# Mutating a minibinder against a Phaseolus S-protein homolog

The target was an S-protein homolog from Phaseolus.

Target sequence: MSVTVKKFFLLFLLVQPSTSISFGPKITVVVQNGLQGGRDMLLHCESADDDLGVQLIHPNNSFQWKFQNNVFGRTLFHCSFQWESVLHKFVIYKTSRDHNTCHICNWIVKEDGPCLIFSGRTDCYNWNSLEER

Starting binder sequence: QQQQQQQQQLKKLEQWYISALKFLKKQANKKGSKKKKKYKKKQIIKIMKKLQEEFKKKKKQQQQKQQQ

Predicted complex (target, then binder):
Amino acid sequence: MSVTVKKFFLLFLLVQPSTSISFGPKITVVVQNGLQGGRDMLLHCESADDDLGVQLIHPNNSFQWKFQNNVFGRTLFHCSFQWESVLHKFVIYKTSRDHNTCHICNWIVKEDGPCLIFSGRTDCYNWNSLEER
Amino acid sequence: QQQQQQQQQLKKLEQWYISALKFLKKQANKKGSKKKKKYKKKQIIKIMKKLQEEFKKKKKQQQQKQQQ
């Protein structure tokens, strides 16, 4: 059983022997291959605790995963993106940047950088930004 | 000039395949326990085989387009 505790749900556990409630927002990260020209993309994402494995993502297809944002720590997923002879790296999820922006974080990867889509809005990042390496 | 364009497309497919193999080898060599390293290699070999089959299919499709 995954162990995550939140204060005001402890009352529901008083009748159980020694369980903890998994509590906190579930985060979904979606990474879509938005490359033009029918190009395939290799994606490898990992955090300190999880290695999501290498994924082959065909044009317009997506890879997604879910995690609970640890309220006692910071969560960071960094990814490598490879297509043709191009290799880029980007921090695709970072609690300090993203926890107030999206719980379903939809990214579309373009040649110039990944773009985050939320609430009818698109925020694009540049691969060469030092802040987001 | 049709032959030259077709040779360029095949060269691009080869370069993608070579670059993808380099990427996969780099991911396989990341530090980890002996057990995790063996598991990562098995996953990476599976992806390499998939890429090889897709490369063969795309190469065949490119050649068939030239004949039609």
């Amino acid at each position: 059983m995954s162990v995550t505790v939140k204060k005001f749900f402890l009352l529901f556990l008083l009748v159980q022997p020694s369980t903890s409630i998994s509590f906190g927002p579930k985060i979904t990260v979606v990474v879509q291959n938005g490359l033009q020209g029918g190009r395939d993309m290799l994606l490898h994402c990992e955090s300190a605790d999880d290695d999501l494995g290498v994924q082959l993502i065909h044009p317009n297809n997506s890879f997604q995963w879910k995690f609970q944002n640890n309220v006692f720590g910071r969560t960071l997923f960094h990814c490598s993106f490879q297509w043709e002879s191009v290799l880029h790296k980007f921090v695709i999820y970072k609690t300090s940047r993203d926890h107030n922006t999206c719980h379903i974080c939809n990214w579309i990867v373009k040649e110039d950088g990944p773009c985050l889509i939320f609430s009818g809005r698109t925020d694009c990042y540049n691969w060469n930004s030092l802040e987001e390496r | 000039q049709q032959q030259q364009q077709q040779q360029q497309q095949l060269k691009k497919l080869e370069q993608w395949y070579i670059s993808a193999l380099k990427f996969l080898k780099k991911q396989a060599n990341k530090k980890g326990s002996k057990k995790k390293k063996k598991y990562k290699k098995k996953q990476i070999i599976k992806i390499m085989k998939k890429l090889q089959e897709e490369f063969k299919k795309k190469k065949k499709q490119q050649q068939q387009k030239q004949q039609q």

All structures and outcomes described here were predicted by computation, and none was tested experimentally.

## 1. W16→R

In the binder's first helix, W16 lay against target D40, L42, Q82, W83 and E84. With W16→R, the predicted association deteriorated sharply, and the starting sequence remained the working design. The mutant could not be placed reliably, perhaps because a flexible, charged side chain was a poor substitute for a broad aromatic ring.

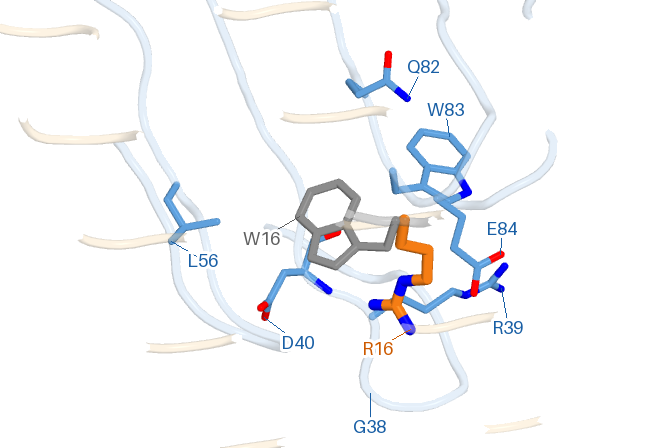
W16→R laid onto the earlier pose near target D40, Q82, W83 and E84, with the old side chain gray, the new one orange and target residues blue. Dashes in these pictures mark polar contacts in a single prediction; only those that persist from model to model count as bonds in the text.

## 2. K26→Y/K30→Y

Binder K26 grazed target L87, while K30, in the binder's loop, formed a salt bridge with target E46. The computed outcome for engagement was a loss, and neither mutation was kept. Neither tyrosine found a lasting partner. Binder W16 lost target L42 and Q82, while binder E54 gained target H58. Removing the charge pair may have contributed.

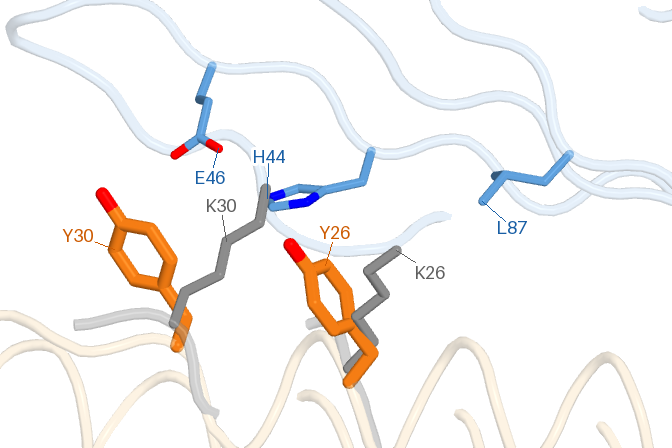
K26→Y/K30→Y with target H44, E46 and L87.

## 3. F23→I

F23, in the binder's first helix, covered the target strand residues L42, S80, Q82 and L87. Mutant F23→I was predicted to be strongly affinity-lowering and was discarded. No dependable binding arrangement emerged. Isoleucine is also hydrophobic, so the site probably needed the ring's reach or flatness.

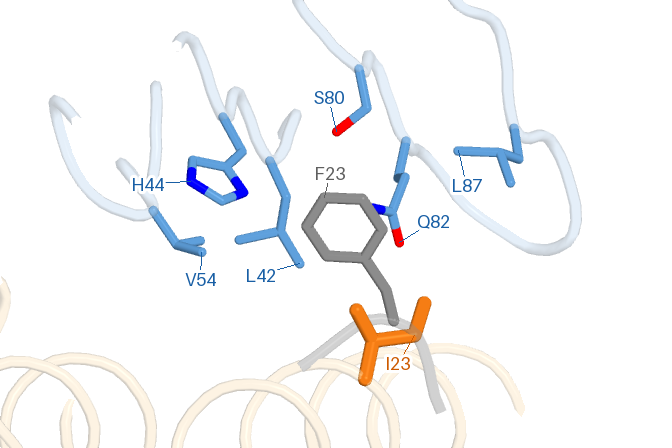
F23→I among target L42, S80, Q82 and L87.

## 4. F23→A/K26→R

This mutant reduced the same binder ring to a methyl group and replaced K26, at the edge of target L87. Carrying both mutations, the binder was expected to attach far less firmly, and the working design stood. Its position became uncertain, plausibly through loss of the ring, although the arginine was not tried alone.

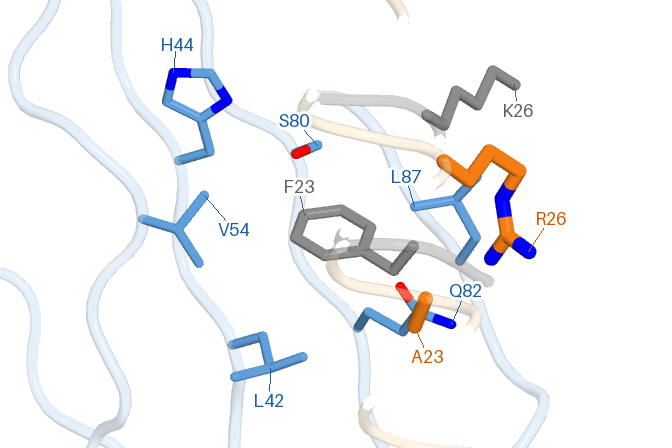
F23→A/K26→R with target L42, S80, Q82 and L87.

## 5. A20→S

Binder A20, in the first helix, made only glancing contact with target L42. In the model, A20→S seemed favorable to binding, and it entered the working design. Serine touched L42 just as lightly. Binder E54 gained target H58, while binder W16 lost target D40, L42 and Q82. These shifts did not readily explain the gain.

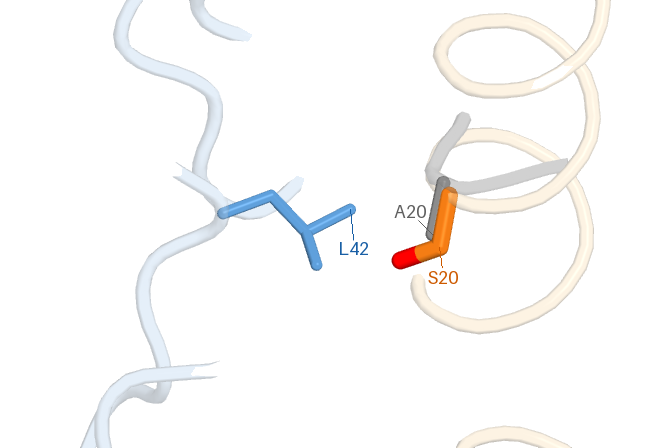
A20→S beside target L42.

## 6. S19→Q/K30→S

Binder S19 hydrogen-bonded to the backbone of target E84, and binder K30 paired with target E46. With S19→Q/K30→S, the modelled association deteriorated greatly, and both were dropped. No reliable complex emerged. Crowding by the longer glutamine, loss of the lysine's charge, or both could have been responsible.

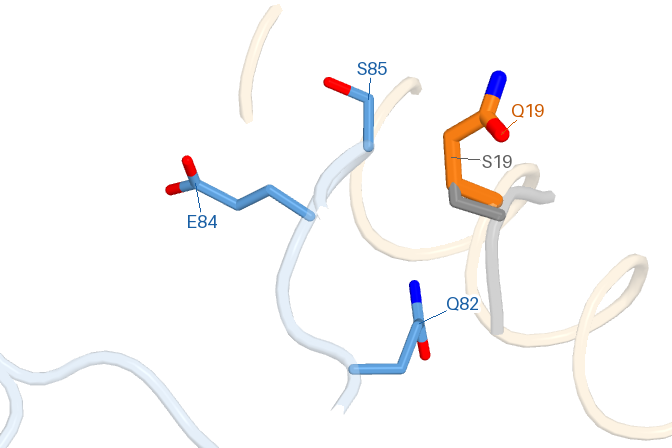
S19→Q near target Q82, E84 and S85.

## 7. K40→D/E54→P

In the binder's second helix, K40 formed a salt bridge with target D51, and E54 touched target H58 near the like-charged target D40. The predicted outcome for engagement was a heavy loss, leaving the working design unchanged.

Neither new residue kept a stable contact, and binder K58 lost its bridge to D40. Binder W16 gained target D40 and W83, and the backbone of binder S19 hydrogen-bonded to target Q82. Proline probably disturbed the helix, and aspartate may have repelled D51.

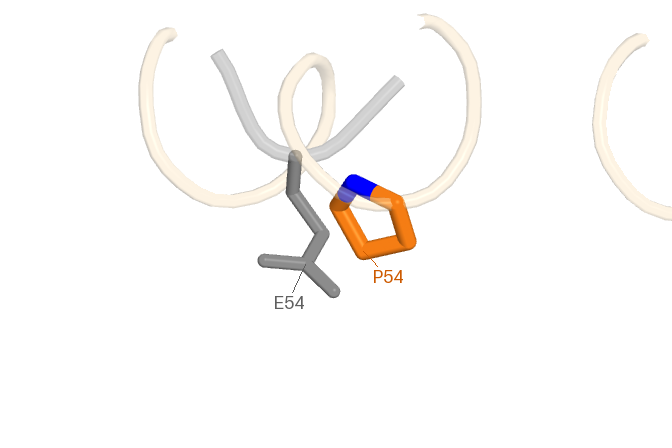
E54→P, with the old binder laid onto the new pose and no target residue near enough to draw.

## 8. S19→A/Q27→I

Both mutations removed hydrogen-bonding groups from the binder's first helix. S19 had bonded to the backbone of target E84, while Q27 had bonded to target H44 and rested on H44 and V54. The mutant was predicted to be affinity-enhancing and became the working design.

I27 still lay on H44 and V54, and A19 skimmed target Q82, E84 and S85. Binder S20 gained a hydrogen bond to Q82, while binder F23 lost a contact with V54. A nonpolar side chain may have suited the H44 and V54 surface better, but neither mutation could be credited separately.

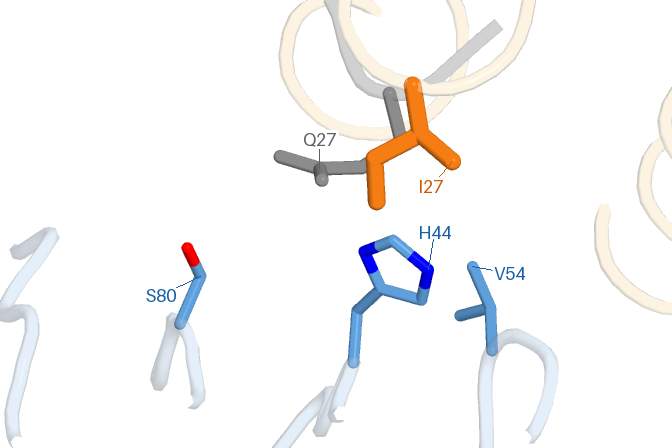
Q27→I with target H44, V54 and S80.

## 9. Q1→N

Q1, at the binder's amino terminus, had no persistent contact with the target. Carrying Q1→N, the binder was expected to attach about as firmly, and glutamine stayed. Asparagine was equally unengaged, which probably explained the indifference.

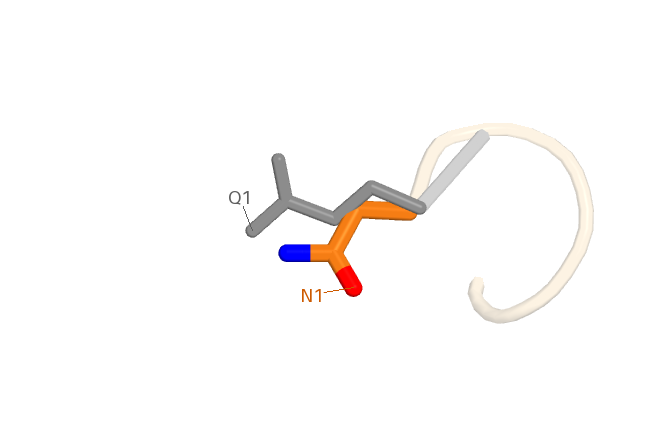
Q1→N, with no target residue near enough to draw.

## 10. W16→I/E54→V

Binder W16 now rested on target E84, and binder E54 lay against target H58, close to target D40. Placed in the working design, the pair seemed highly unfavorable to predicted binding and was rejected. The mutant had no well-defined placement. Loss of the large ring was a plausible cause, though this mutant alone could not show it.

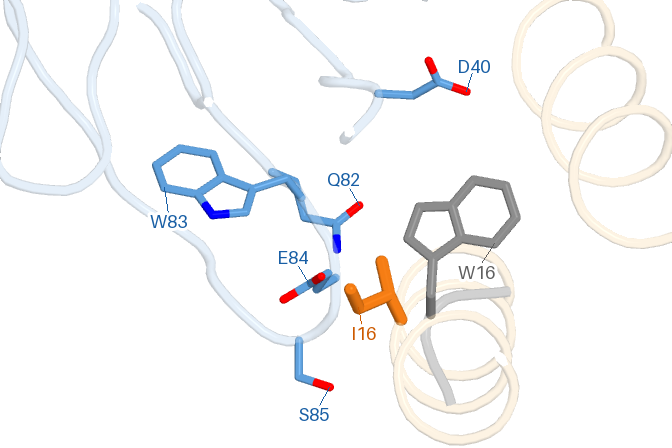
W16→I laid onto the earlier pose near target D40, Q82, W83 and E84.

## 11. F23→V

Binder F23 still covered target L42, S80, Q82 and L87. With F23→V, the computed association deteriorated severely, so phenylalanine was retained. As with isoleucine, the binder could not be positioned with confidence, suggesting that a short, branched side chain could not span this patch.

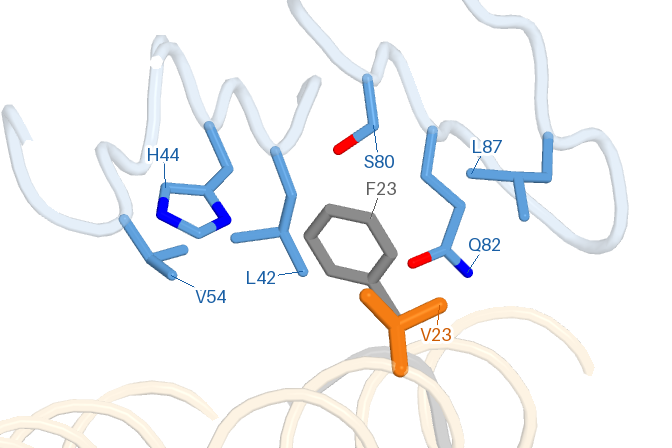
F23→V among target L42, S80, Q82 and L87.

## 12. Q43→N

Q43, in the binder's second helix, touched target G53 and hydrogen-bonded to the backbone of target V54. The modelled outcome of Q43→N for engagement was an improvement, and it joined the working design.

Asparagine preserved both interactions and also nestled against V54, although binder K40 lost its salt bridge to target D51. Shorter by one methylene group, the amide side chain may have allowed a closer fit to this target loop.

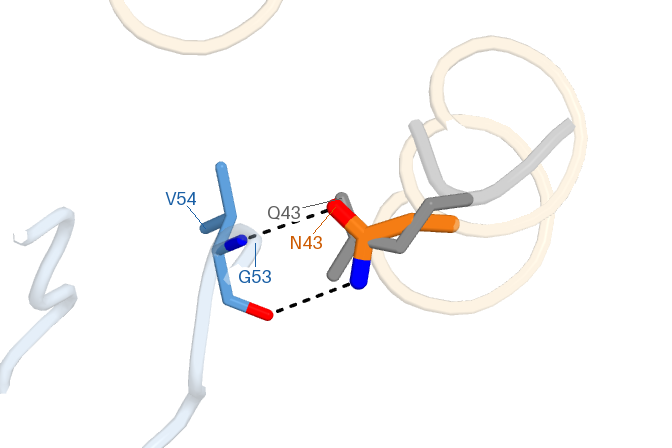
Q43→N beside target G53 and V54.

## 13. K58→Y

Binder K58, in the second helix, formed a salt bridge with target D40. Mutant K58→Y was predicted to be affinity-lowering and was set aside.

Tyrosine found no steady partner. Binder S20, L51 and E54 lost their respective contacts with target Q82, L42 and H58. Binder K12 gained a bridge to target E84, and binder W16 regained D40 and L42, but these apparently did not make up for the losses.

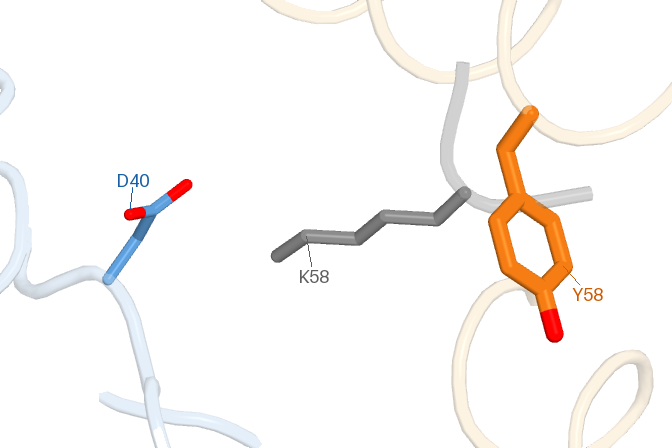
K58→Y near target D40.

## 14. F23→D/E54→T

Binder F23 by now contacted target H44 as well as L42, S80, Q82 and L87, while binder E54 remained by target H58 and D40. Carrying F23→D/E54→T, the binder was expected to attach much less firmly, and neither mutation was adopted.

D23 touched only Q82, forming a hydrogen bond, and T54 kept H58. Binder I27, K30 and L51 lost target H44, E46 and L42, respectively, while binder W16 and I47 gained target D40 and Q55. A small, charged group probably suited the leucine-lined patch poorly.

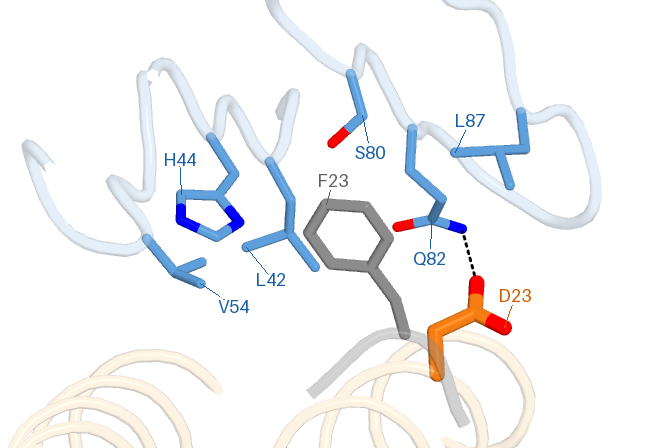
F23→D among target L42, H44, S80, Q82 and L87.

## 15. E54→V

This mutation removed the binder carboxylate that lay by target H58 and D40. In the model it seemed inconsequential for binding, and glutamate stayed. Valine only brushed target D40, L56 and H58, so reduced repulsion may have offset reduced packing. The result pointed to W16→I as the likelier cause of the loss in mutant 10.

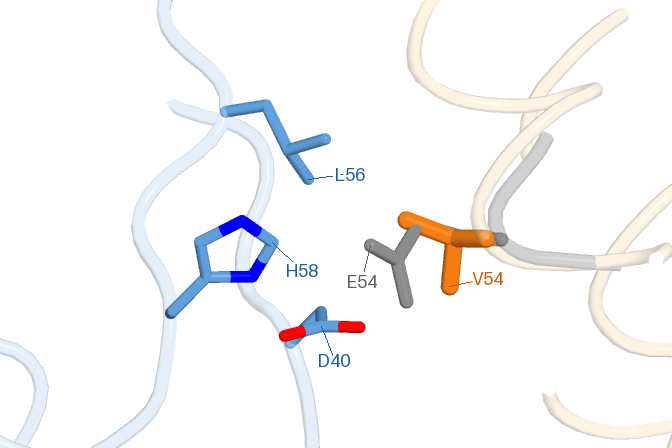
E54→V near target D40, L56 and H58.

## 16. K50→Q

Binder K50, in the second helix, leaned on target L56. With K50→Q, the predicted association held, and the working design was left as it was. Glutamine scarcely reached L56, suggesting that the lysine's charge and packing contributed little.

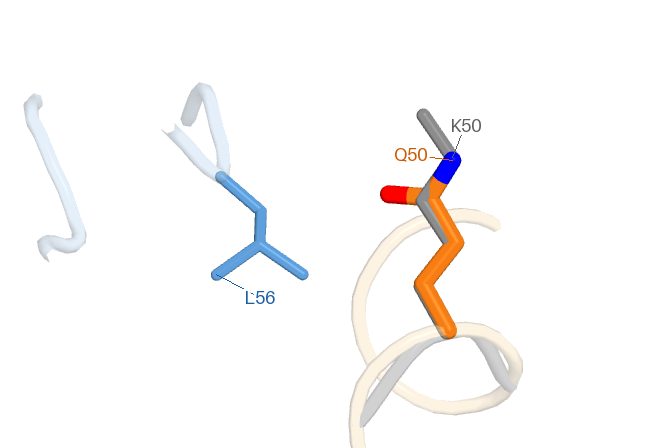
K50→Q beside target L56.

## 17. I47→V

Binder I47, a helical turn away, sat against target V54. The computed outcome for engagement was essentially no change, and isoleucine was kept. Valine maintained the contact, so the extra carbon appeared dispensable.

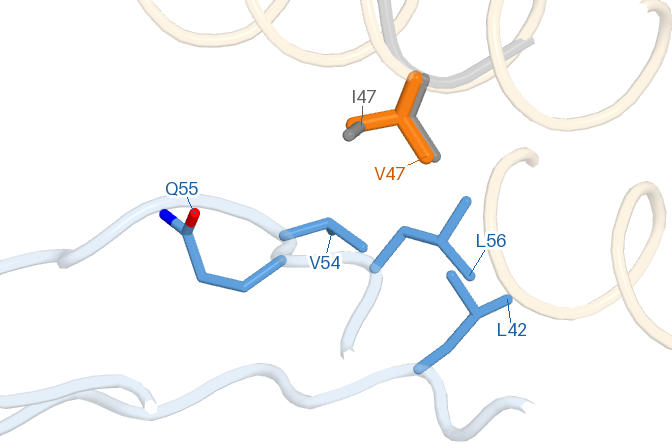
I47→V with target L42, V54, Q55 and L56.

## 18. A19→P/I47→H

Binder A19 lightly touched target Q82, E84 and S85, and binder I47 met target V54. The mutant was predicted to be strongly affinity-lowering and was not carried forward. No trustworthy bound arrangement emerged. Proline may have distorted the first helix, or the polar histidine may have fitted poorly against V54.

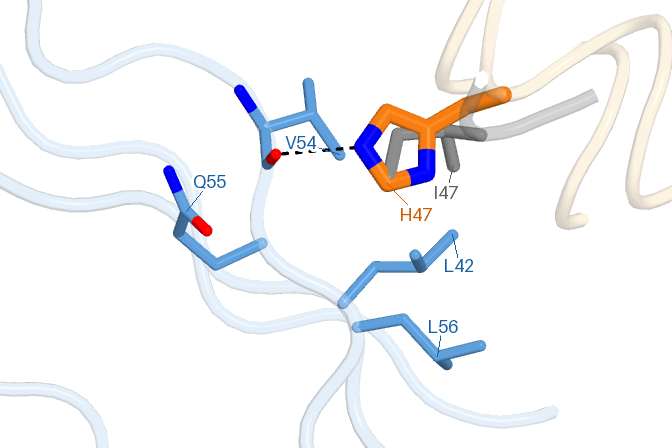
I47→H with target L42, V54, Q55 and L56.

## What the target wanted from a binder

The best design carried S19→A/A20→S/Q27→I/Q43→N. It was predicted to bind far better than the starting design, with a confidently modelled interface.

Final sequence: QQQQQQQQQLKKLEQWYIASLKFLKKIANKKGSKKKKKYKKKNIIKIMKKLQEEFKKKKKQQQQKQQQ

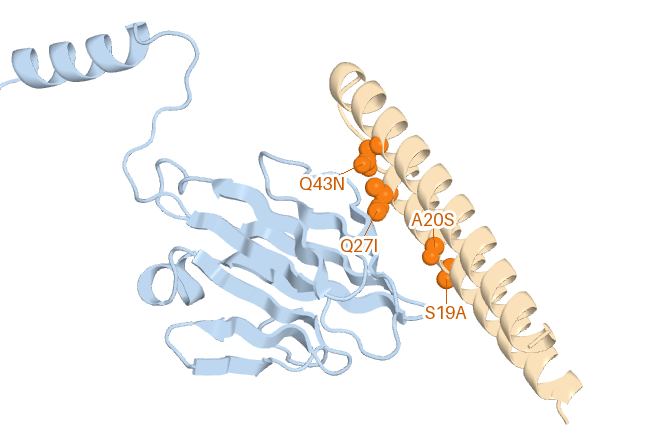
The final complex, with the target pale blue, the binder pale orange and side chains that differ from the start as orange spheres.

On the binder's first helix, the predictions favored two aromatic residues: W16 against target E84, and F23 across target L42, H44, S80, Q82 and L87. Around them, they favored S20, which came to hydrogen-bond to Q82, and a small A19 combined with a nonpolar I27 over target H44 and V54.

On the second helix, they favored the short amide of N43 at target G53 and V54, and accepted isoleucine or valine at position 47. Binder L24 and L51 supplied further nonpolar contacts but were never varied. Lysine was preferred to tyrosine at binder position 58, opposite target D40. Binder K30, opposite target E46, also seemed worth keeping, though it was never changed alone. Binder positions 1, 50 and 54 tolerated the single mutations tried.

The predictions argued most clearly against replacing either aromatic ring with an aliphatic or charged side chain. Prolines within the helices also appeared best avoided, although each was accompanied by another mutation.